Editing a minibinder against a Penicillium GXWXG domain protein

The target is a GXWXG domain-containing protein from Penicillium, or possibly one domain of it: MTAIDKFFEIANAKGRIDEAAVAEIYDQLDAIPSEGLVGSWKGTSLDTGHPAHERLLEVSWAGKDFHSIDDVDPVIIYDDSGKRVVSEEFGKARIRQVIFRDVATASMVYDKLAIIDSFRRVTDDIVLGAMDSRDLNVHGTYYFYLTRNRD

The starting design is a 90-residue minibinder: GLENALTSLEIDVYKEDDGYYAIVELEVHIGIDLDKPPEDYEEQLKNSPKVPFQQLYFAKTEKEIKKKVKEFEENLEEKKKEYIEEWKNR

This is the structural model for those sequences.
Amino acid sequence: MTAIDKFFEIANAKGRIDEAAVAEIYDQLDAIPSEGLVGSWKGTSLDTGHPAHERLLEVSWAGKDFHSIDDVDPVIIYDDSGKRVVSEEFGKARIRQVIFRDVATASMVYDKLAIIDSFRRVTDDIVLGAMDSRDLNVHGTYYFYLTRNRD
Amino acid sequence: GLENALTSLEIDVYKEDDGYYAIVELEVHIGIDLDKPPEDYEEQLKNSPKVPFQQLYFAKTEKEIKKKVKEFEENLEEKKKEYIEEWKNR
């Protein structure tokens, strides 16, 4: 099975996912050019037991909007009426090429938080993200995926 | 209420070296009051907030991926109810 095949298995899995299995998939996926992240994306959290999973569910995380390389809304949430709104709590971000797990790839760098999210390609419209957090790495690496929103 | 929420179905099927994958999205329009539709209903629908509920599929053959997508479509009303309930409980 390819890494892409394994990704679709974990994305459809019910219950807790083994972080090591996600890391193995992540490491086999291709890097992304920075331009490949530009656009609006729906976010899906992967439950590996990392505390970020429950936190994103609590805030009703909707996704990320990469307006341009230097203009990113890293956390979009749903309000009570279902409207996508920017979460003020997390501030803004930018796209840079960052070496993570030995591969330079398109990454989202938060302006105010000690967090870098580094992305690998599943398809042109699906990307797998890994969170590198100074404060939360003690719990392992948090993984999530983005699917491109339609216009 | 939301039990009568308008939905739209979006399907993308992609071919890769090892087979076919699909993204199936059921978009639930939750910002429109279907109990009292406005005169400009179609225009408001265009701009209504919507929440995409996704199902991802993989299959080795085109026939198999189309069958999985068709099965989702045949269970659409049940899926709509599940996603609306999930939204209510968030």

The site spans a target helix bearing Phe8 and Asn12, strands bearing Lys42, Thr123, Ile126, Tyr145 and Thr147, and nearby loops. The binder meets it mainly with three strands. Every structure and every effect on binding described here is predicted by computation, not measured. Each candidate makes one edit to the incumbent, the best design so far, and is compared with it.

Q: What happens when binder Glu27, on the second strand, changes to Tyr?

A: Predicted binding is greatly improved, and this candidate becomes the incumbent. Glu27 has no steady target contact, and the tyrosine only grazes target Lys42. The gain may be indirect: binder Glu25 now forms a salt bridge with that lysine, and binder Gln55 and Leu56 add packing against the target helix.

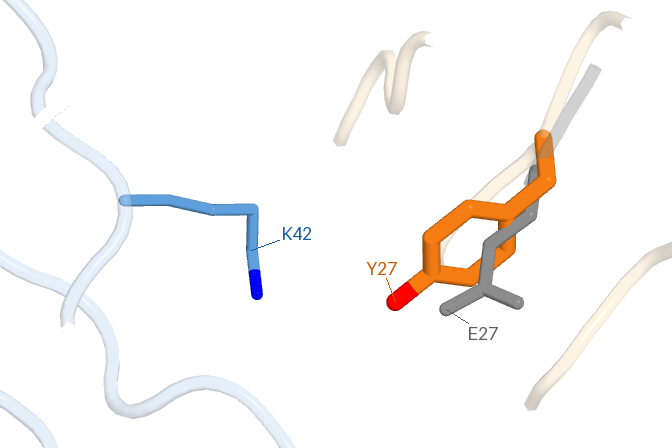
Glu27 to Tyr beside target Lys42, with the old side chain gray, the new one orange and target residues blue. Each close-up shows one of several predicted models, with close polar atoms joined by dashes; the text goes by what most predictions agree on, which may be fewer bonds.

Q: With Tyr27 in place, how does Gln55 to Phe fare on the third strand?

A: This candidate is far less likely to bind, by the model. The glutamine packs against target Asn12 and hydrogen-bonds to it, whereas phenylalanine hardly reaches it and the pose shifts. Losing the polar amide probably matters, since the ring cannot replace its hydrogen bond.

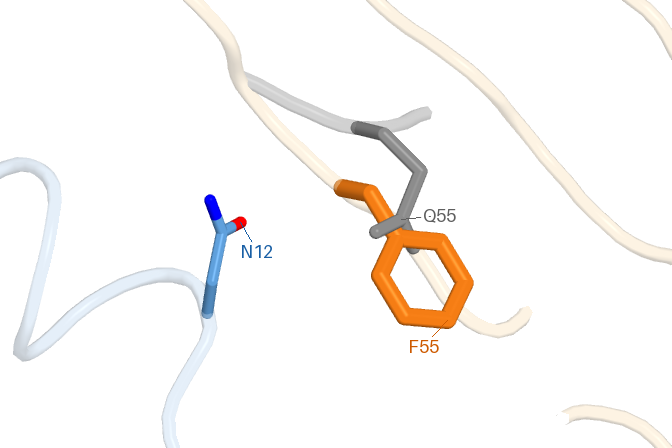
Gln55 to Phe, with target Asn12.

Q: What about Lys50 to His, in a binder loop?

A: Predicted binding is sharply reduced. Lysine merely brushes target Gly82, while histidine packs against both Gly82 and Tyr78. Binder Ile30 and Pro49 lose their contacts in that area, but the contacts do not clearly explain so large a drop.

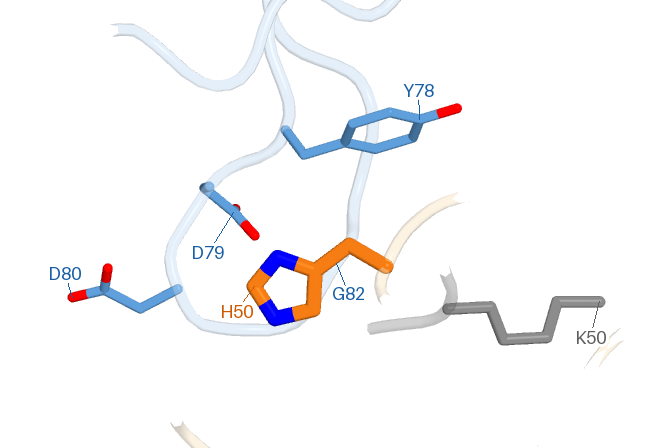
Lys50 to His near target Tyr78, Asp79, Asp80 and Gly82, with the old binder laid onto the new pose.

Q: How does Glu16 to Met do on the first strand?

A: The model makes binding much less likely. Glutamate sits at the fringe of target Arg121 and Thr123; methionine packs on Thr123, and the pose moves. This polar edge may prefer a charged side chain to a greasy one.

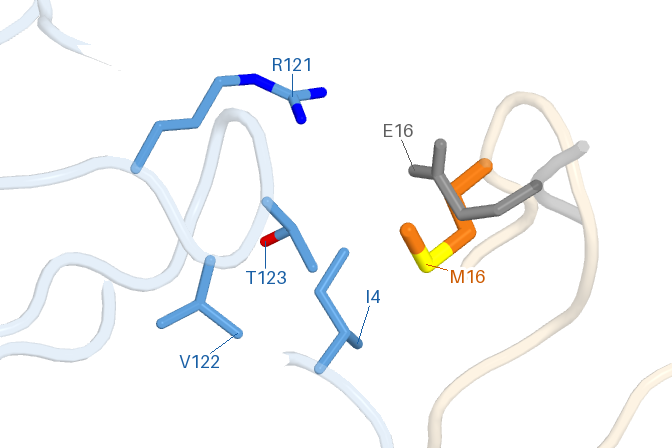
Glu16 to Met, with target Ile4, Arg121, Val122 and Thr123.

Q: What comes of Phe72 to Tyr, in the binder's second helix?

A: Predicted binding is heavily reduced. Neither ring makes steady contact with the target, yet the pose changes. The added hydroxyl might disturb the binder's own packing, though the interface offers no direct explanation.

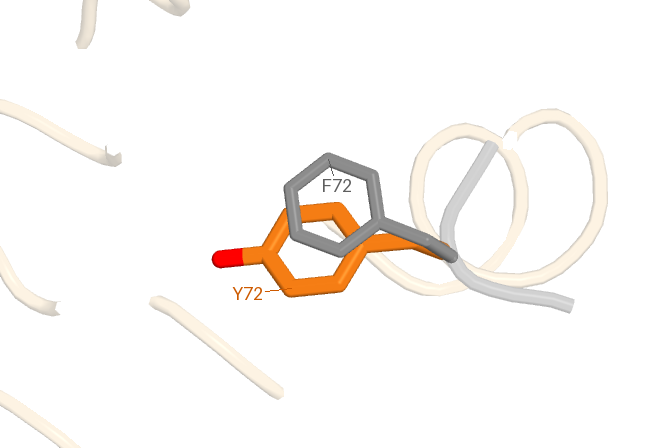
Phe72 to Tyr, with no target residue close enough to draw.

Q: What does Leu56 to Val do on the third strand?

A: It is less likely to bind, by the model. Leucine nestles among target Phe7, Phe8, Ala11 and Tyr145. Valine keeps Phe8, Tyr145 and the backbone hydrogen bond to target Asn12, but loses Phe7 and Ala11. The shorter side chain seems to underfill this hydrophobic patch.

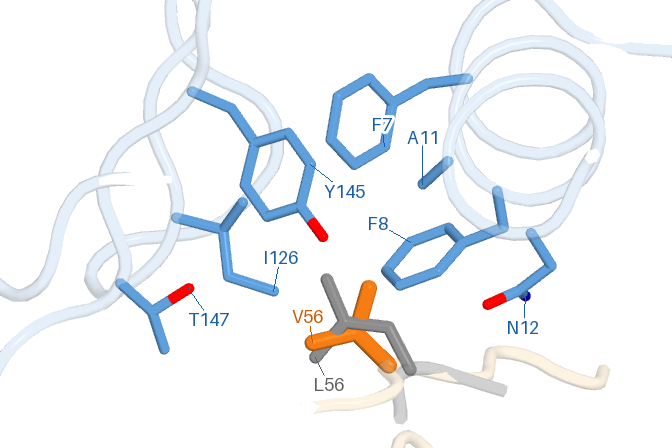
Leu56 to Val, with target Phe7, Phe8, Ala11, Asn12, Ile126, Tyr145 and Thr147.

Q: And Tyr21 to Leu, on the second strand?

A: Predicted binding is reduced. Tyrosine lies against target Phe8, Thr123 and Ile126 and hydrogen-bonds to Thr123. Leucine retains the hydrophobic partners but lets go of the threonine, and the pose shifts. A ring with a polar tip appears to suit this mixed surface better.

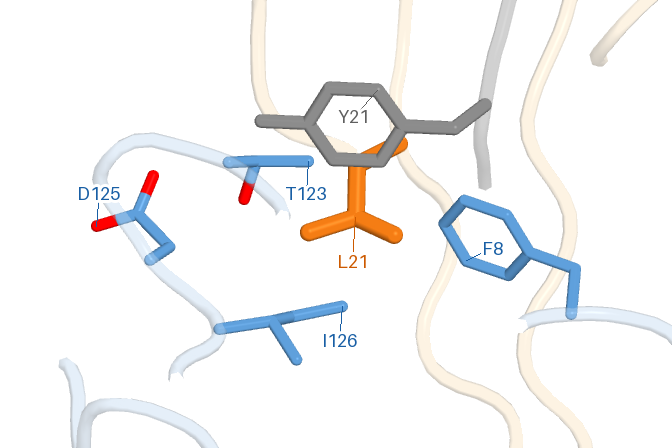
Tyr21 to Leu, with target Phe8, Thr123, Asp125 and Ile126.

Q: Back at binder position 56, what is the effect of Leu56 to Tyr?

A: Binding becomes far less likely, by the model. The complex cannot be placed with confidence, so nothing reliable can be said about the tyrosine's contacts. Taken with valine, this suggests that leucine's spot by target Phe7 and Phe8 is selective for size and shape.

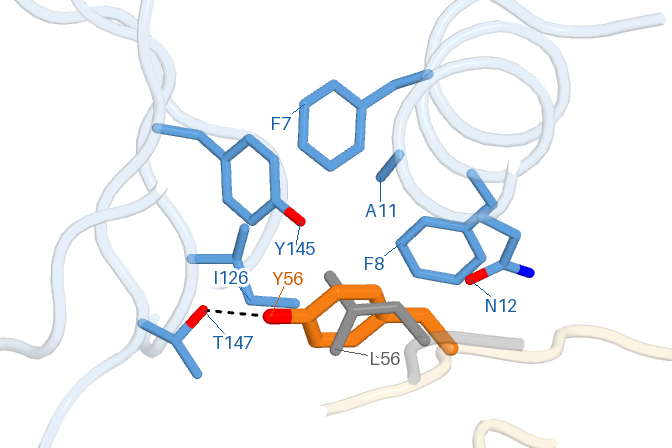
Leu56 to Tyr, with target Phe7, Phe8, Ala11, Asn12, Ile126, Tyr145 and Thr147.

Q: How does Arg90 to Lys play out at the binder's last residue?

A: The edit brings a large reduction in predicted binding. Arginine forms a salt bridge with target Asp80, while lysine finds no lasting partner. The charge is the same, so arginine's longer reach and broad guanidinium group may be what counts.

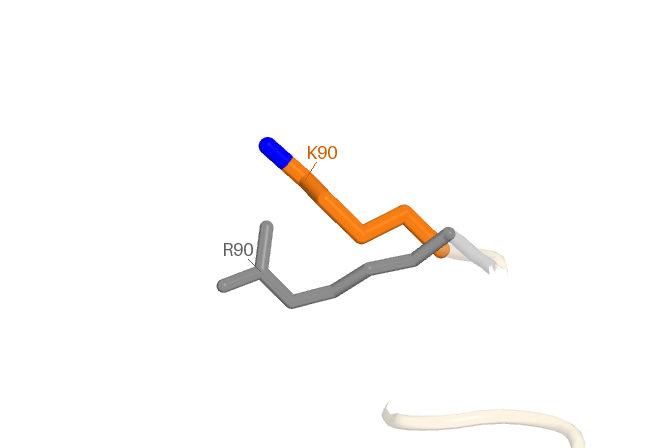
Arg90 to Lys, with the old binder laid onto the new pose and no target residue close enough to draw.

Q: What follows from Gln54 to Leu, on the third strand?

A: The candidate is much less likely to bind, by the model. Glutamine hydrogen-bonds to target Thr44 and Thr147. Leucine packs on target Tyr145 instead, and the salt bridge from binder Glu25 to target Lys42 also disappears. Hydrophobic packing is apparently a poor substitute for satisfying those threonine hydroxyls.

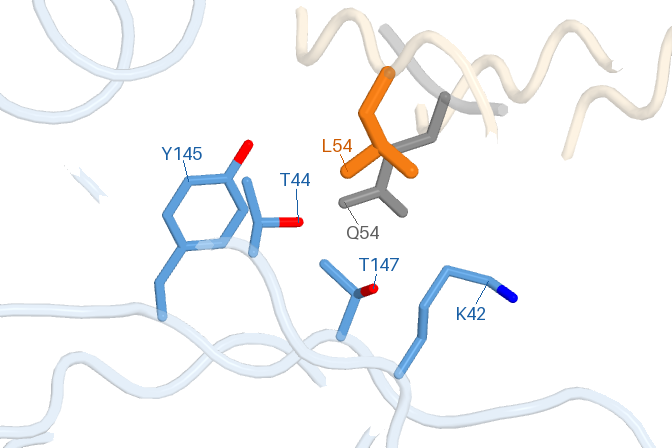
Gln54 to Leu, with target Lys42, Thr44, Tyr145 and Thr147.

Q: What about Glu25 to Asp, on the second strand?

A: Predicted binding is improved, and the new incumbent carries both Asp25 and Tyr27. The shorter aspartate still packs against target Lys42 but gives up the salt bridge. The pose shifts, and binder Asp12, Tyr14 and Glu16 gain packing on target Arg150, Asp125 and Thr123, respectively. Closer seating of the first strand may outweigh the lost bridge.

Binder Ile30 and Pro49 also leave target Gly82, as they do in several earlier candidates, so that loss alone is unlikely to explain those results.

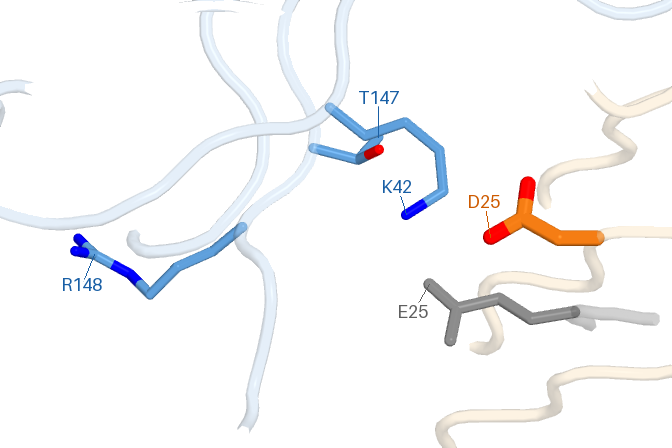
Glu25 to Asp, with target Lys42, Thr147 and Arg148.

Q: On this incumbent, how does Asn4 to Asp fare in the binder's opening loop?

A: Predicted binding is strongly reduced. Neither residue has a steady contact with the target. Elsewhere, binder Gln54 and Gln55 lose hydrogen bonds to target Lys14 and Asn12, though how the new charge would cause that is unclear.

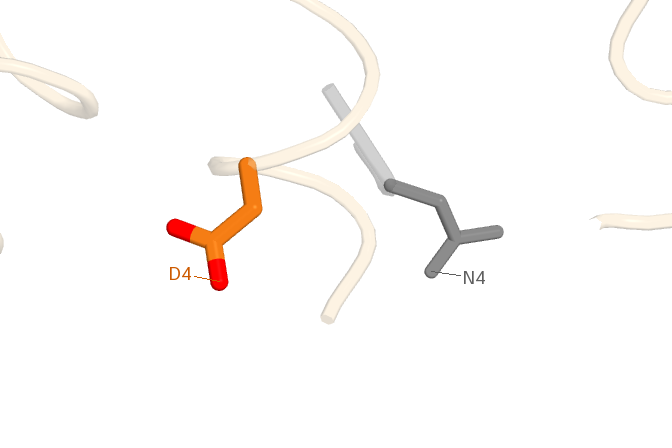
Asn4 to Asp, with the old binder laid onto the new pose and no target residue close enough to draw.

Q: What does Lys46 to Glu do in the binder's first helix?

A: By the model, it is far less likely to bind. Lysine packs against target Asp80, while glutamate keeps no steady contact, plausibly because the two acids repel. The binder's first strand also loses contacts with target Thr123, Asp124 and Arg150.

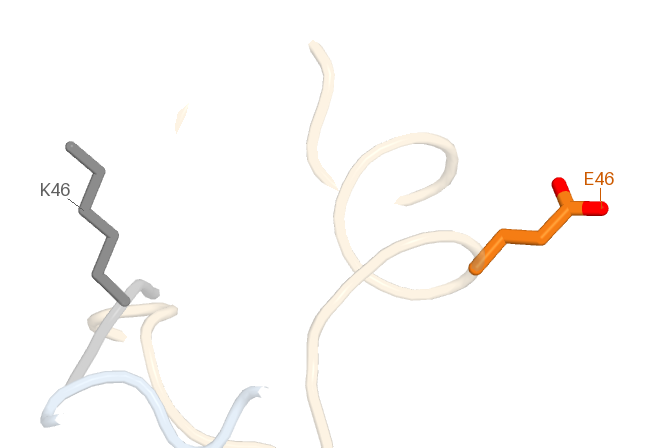
Lys46 to Glu, with the old binder laid onto the new pose and no target residue close enough to draw.

Q: What happens with Phe58 to Lys, on the third strand?

A: Predicted binding is essentially unchanged, so the incumbent stays. Phenylalanine rests on target Phe8. Lysine keeps that contact, adds packing on target Ile4 and forms a salt bridge with target Asp5, while binder Gln55 loses its hydrogen bond to target Asn12. The gains and losses may cancel.

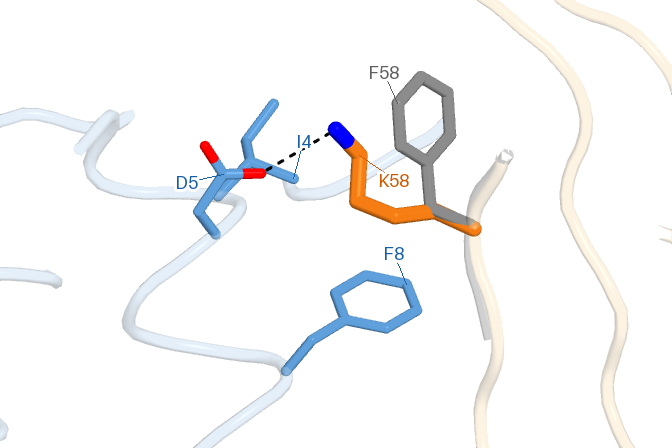
Phe58 to Lys, with target Ile4, Asp5 and Phe8.

Q: How about Glu86 to Lys, in the binder's second helix?

A: This candidate is less likely to bind, by the model. Glutamate just skims target Lys14, and lysine skims both Ala13 and Lys14. A positive charge there may unsettle the target loop, as binder Gln54 and Gln55 lose their hydrogen bonds to target Lys14 and Asn12.

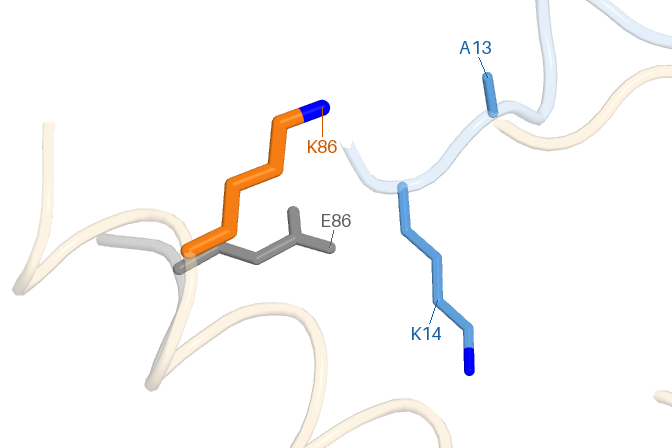
Glu86 to Lys, with target Ala13 and Lys14.

Q: What comes of Tyr57 to Arg, on the third strand?

A: Predicted binding is reduced. Tyrosine only brushes target Phe8, and arginine does little more with Phe8 and Asn12. The same hydrogen bonds from binder Gln54 and Gln55 vanish, so the tyrosine may help by holding its strand in position.

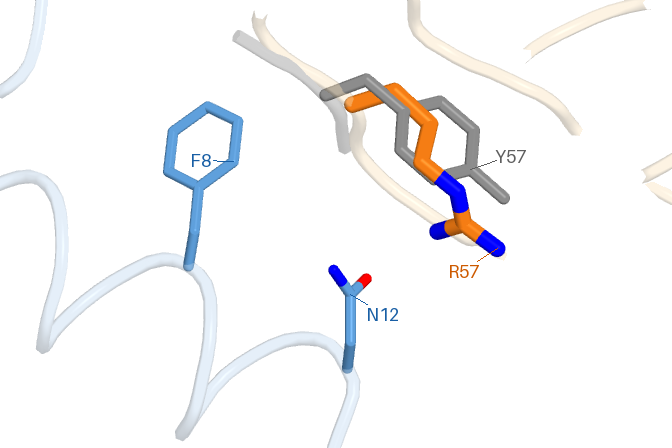
Tyr57 to Arg, with target Phe8 and Asn12.

The best design overall carries Glu27 to Tyr and Glu25 to Asp. It is far more likely to bind than the start, by the model, and its predicted interface is confident.

Its sequence is: GLENALTSLEIDVYKEDDGYYAIVDLYVHIGIDLDKPPEDYEEQLKNSPKVPFQQLYFAKTEKEIKKKVKEFEENLEEKKKEYIEEWKNR

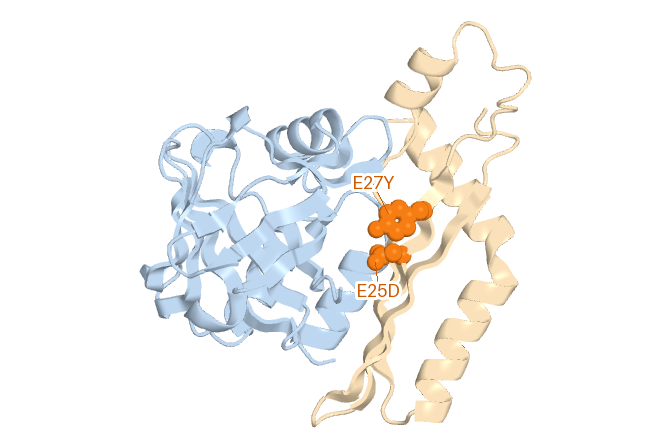
The final complex, with the target pale blue, the binder pale orange and the side chains that differ from the start as orange spheres.

For this target, the predictions favor a hydrophobic center ringed by polar partners. Binder position 56 does best with leucine against target Phe7, Phe8, Ile126 and Tyr145, and position 21 with tyrosine spanning target Phe8 and Thr123. Binder Gln54 supplies hydrogen bonds to target Thr44, Tyr145 and Thr147, and Gln55 to target Asn12. Near target Lys42, the favored pair is Asp25 and Tyr27, both of which seem to act indirectly.

Around the rim, the predictions favor binder Lys46 and Lys50 beside target Asp80, and Glu16, which ends up in a salt bridge with target Arg121. Binder Asp12 pairs with target Arg150, though no edit tests it. Position 58 accepts phenylalanine or lysine.

The predictions argue against resizing binder Leu56, making either glutamine hydrophobic, or placing like charges beside target Asp80 or Lys14. They also favor keeping binder Asn4, Tyr57, Phe72 and Arg90, even though these have little or no steady contact in the final complex.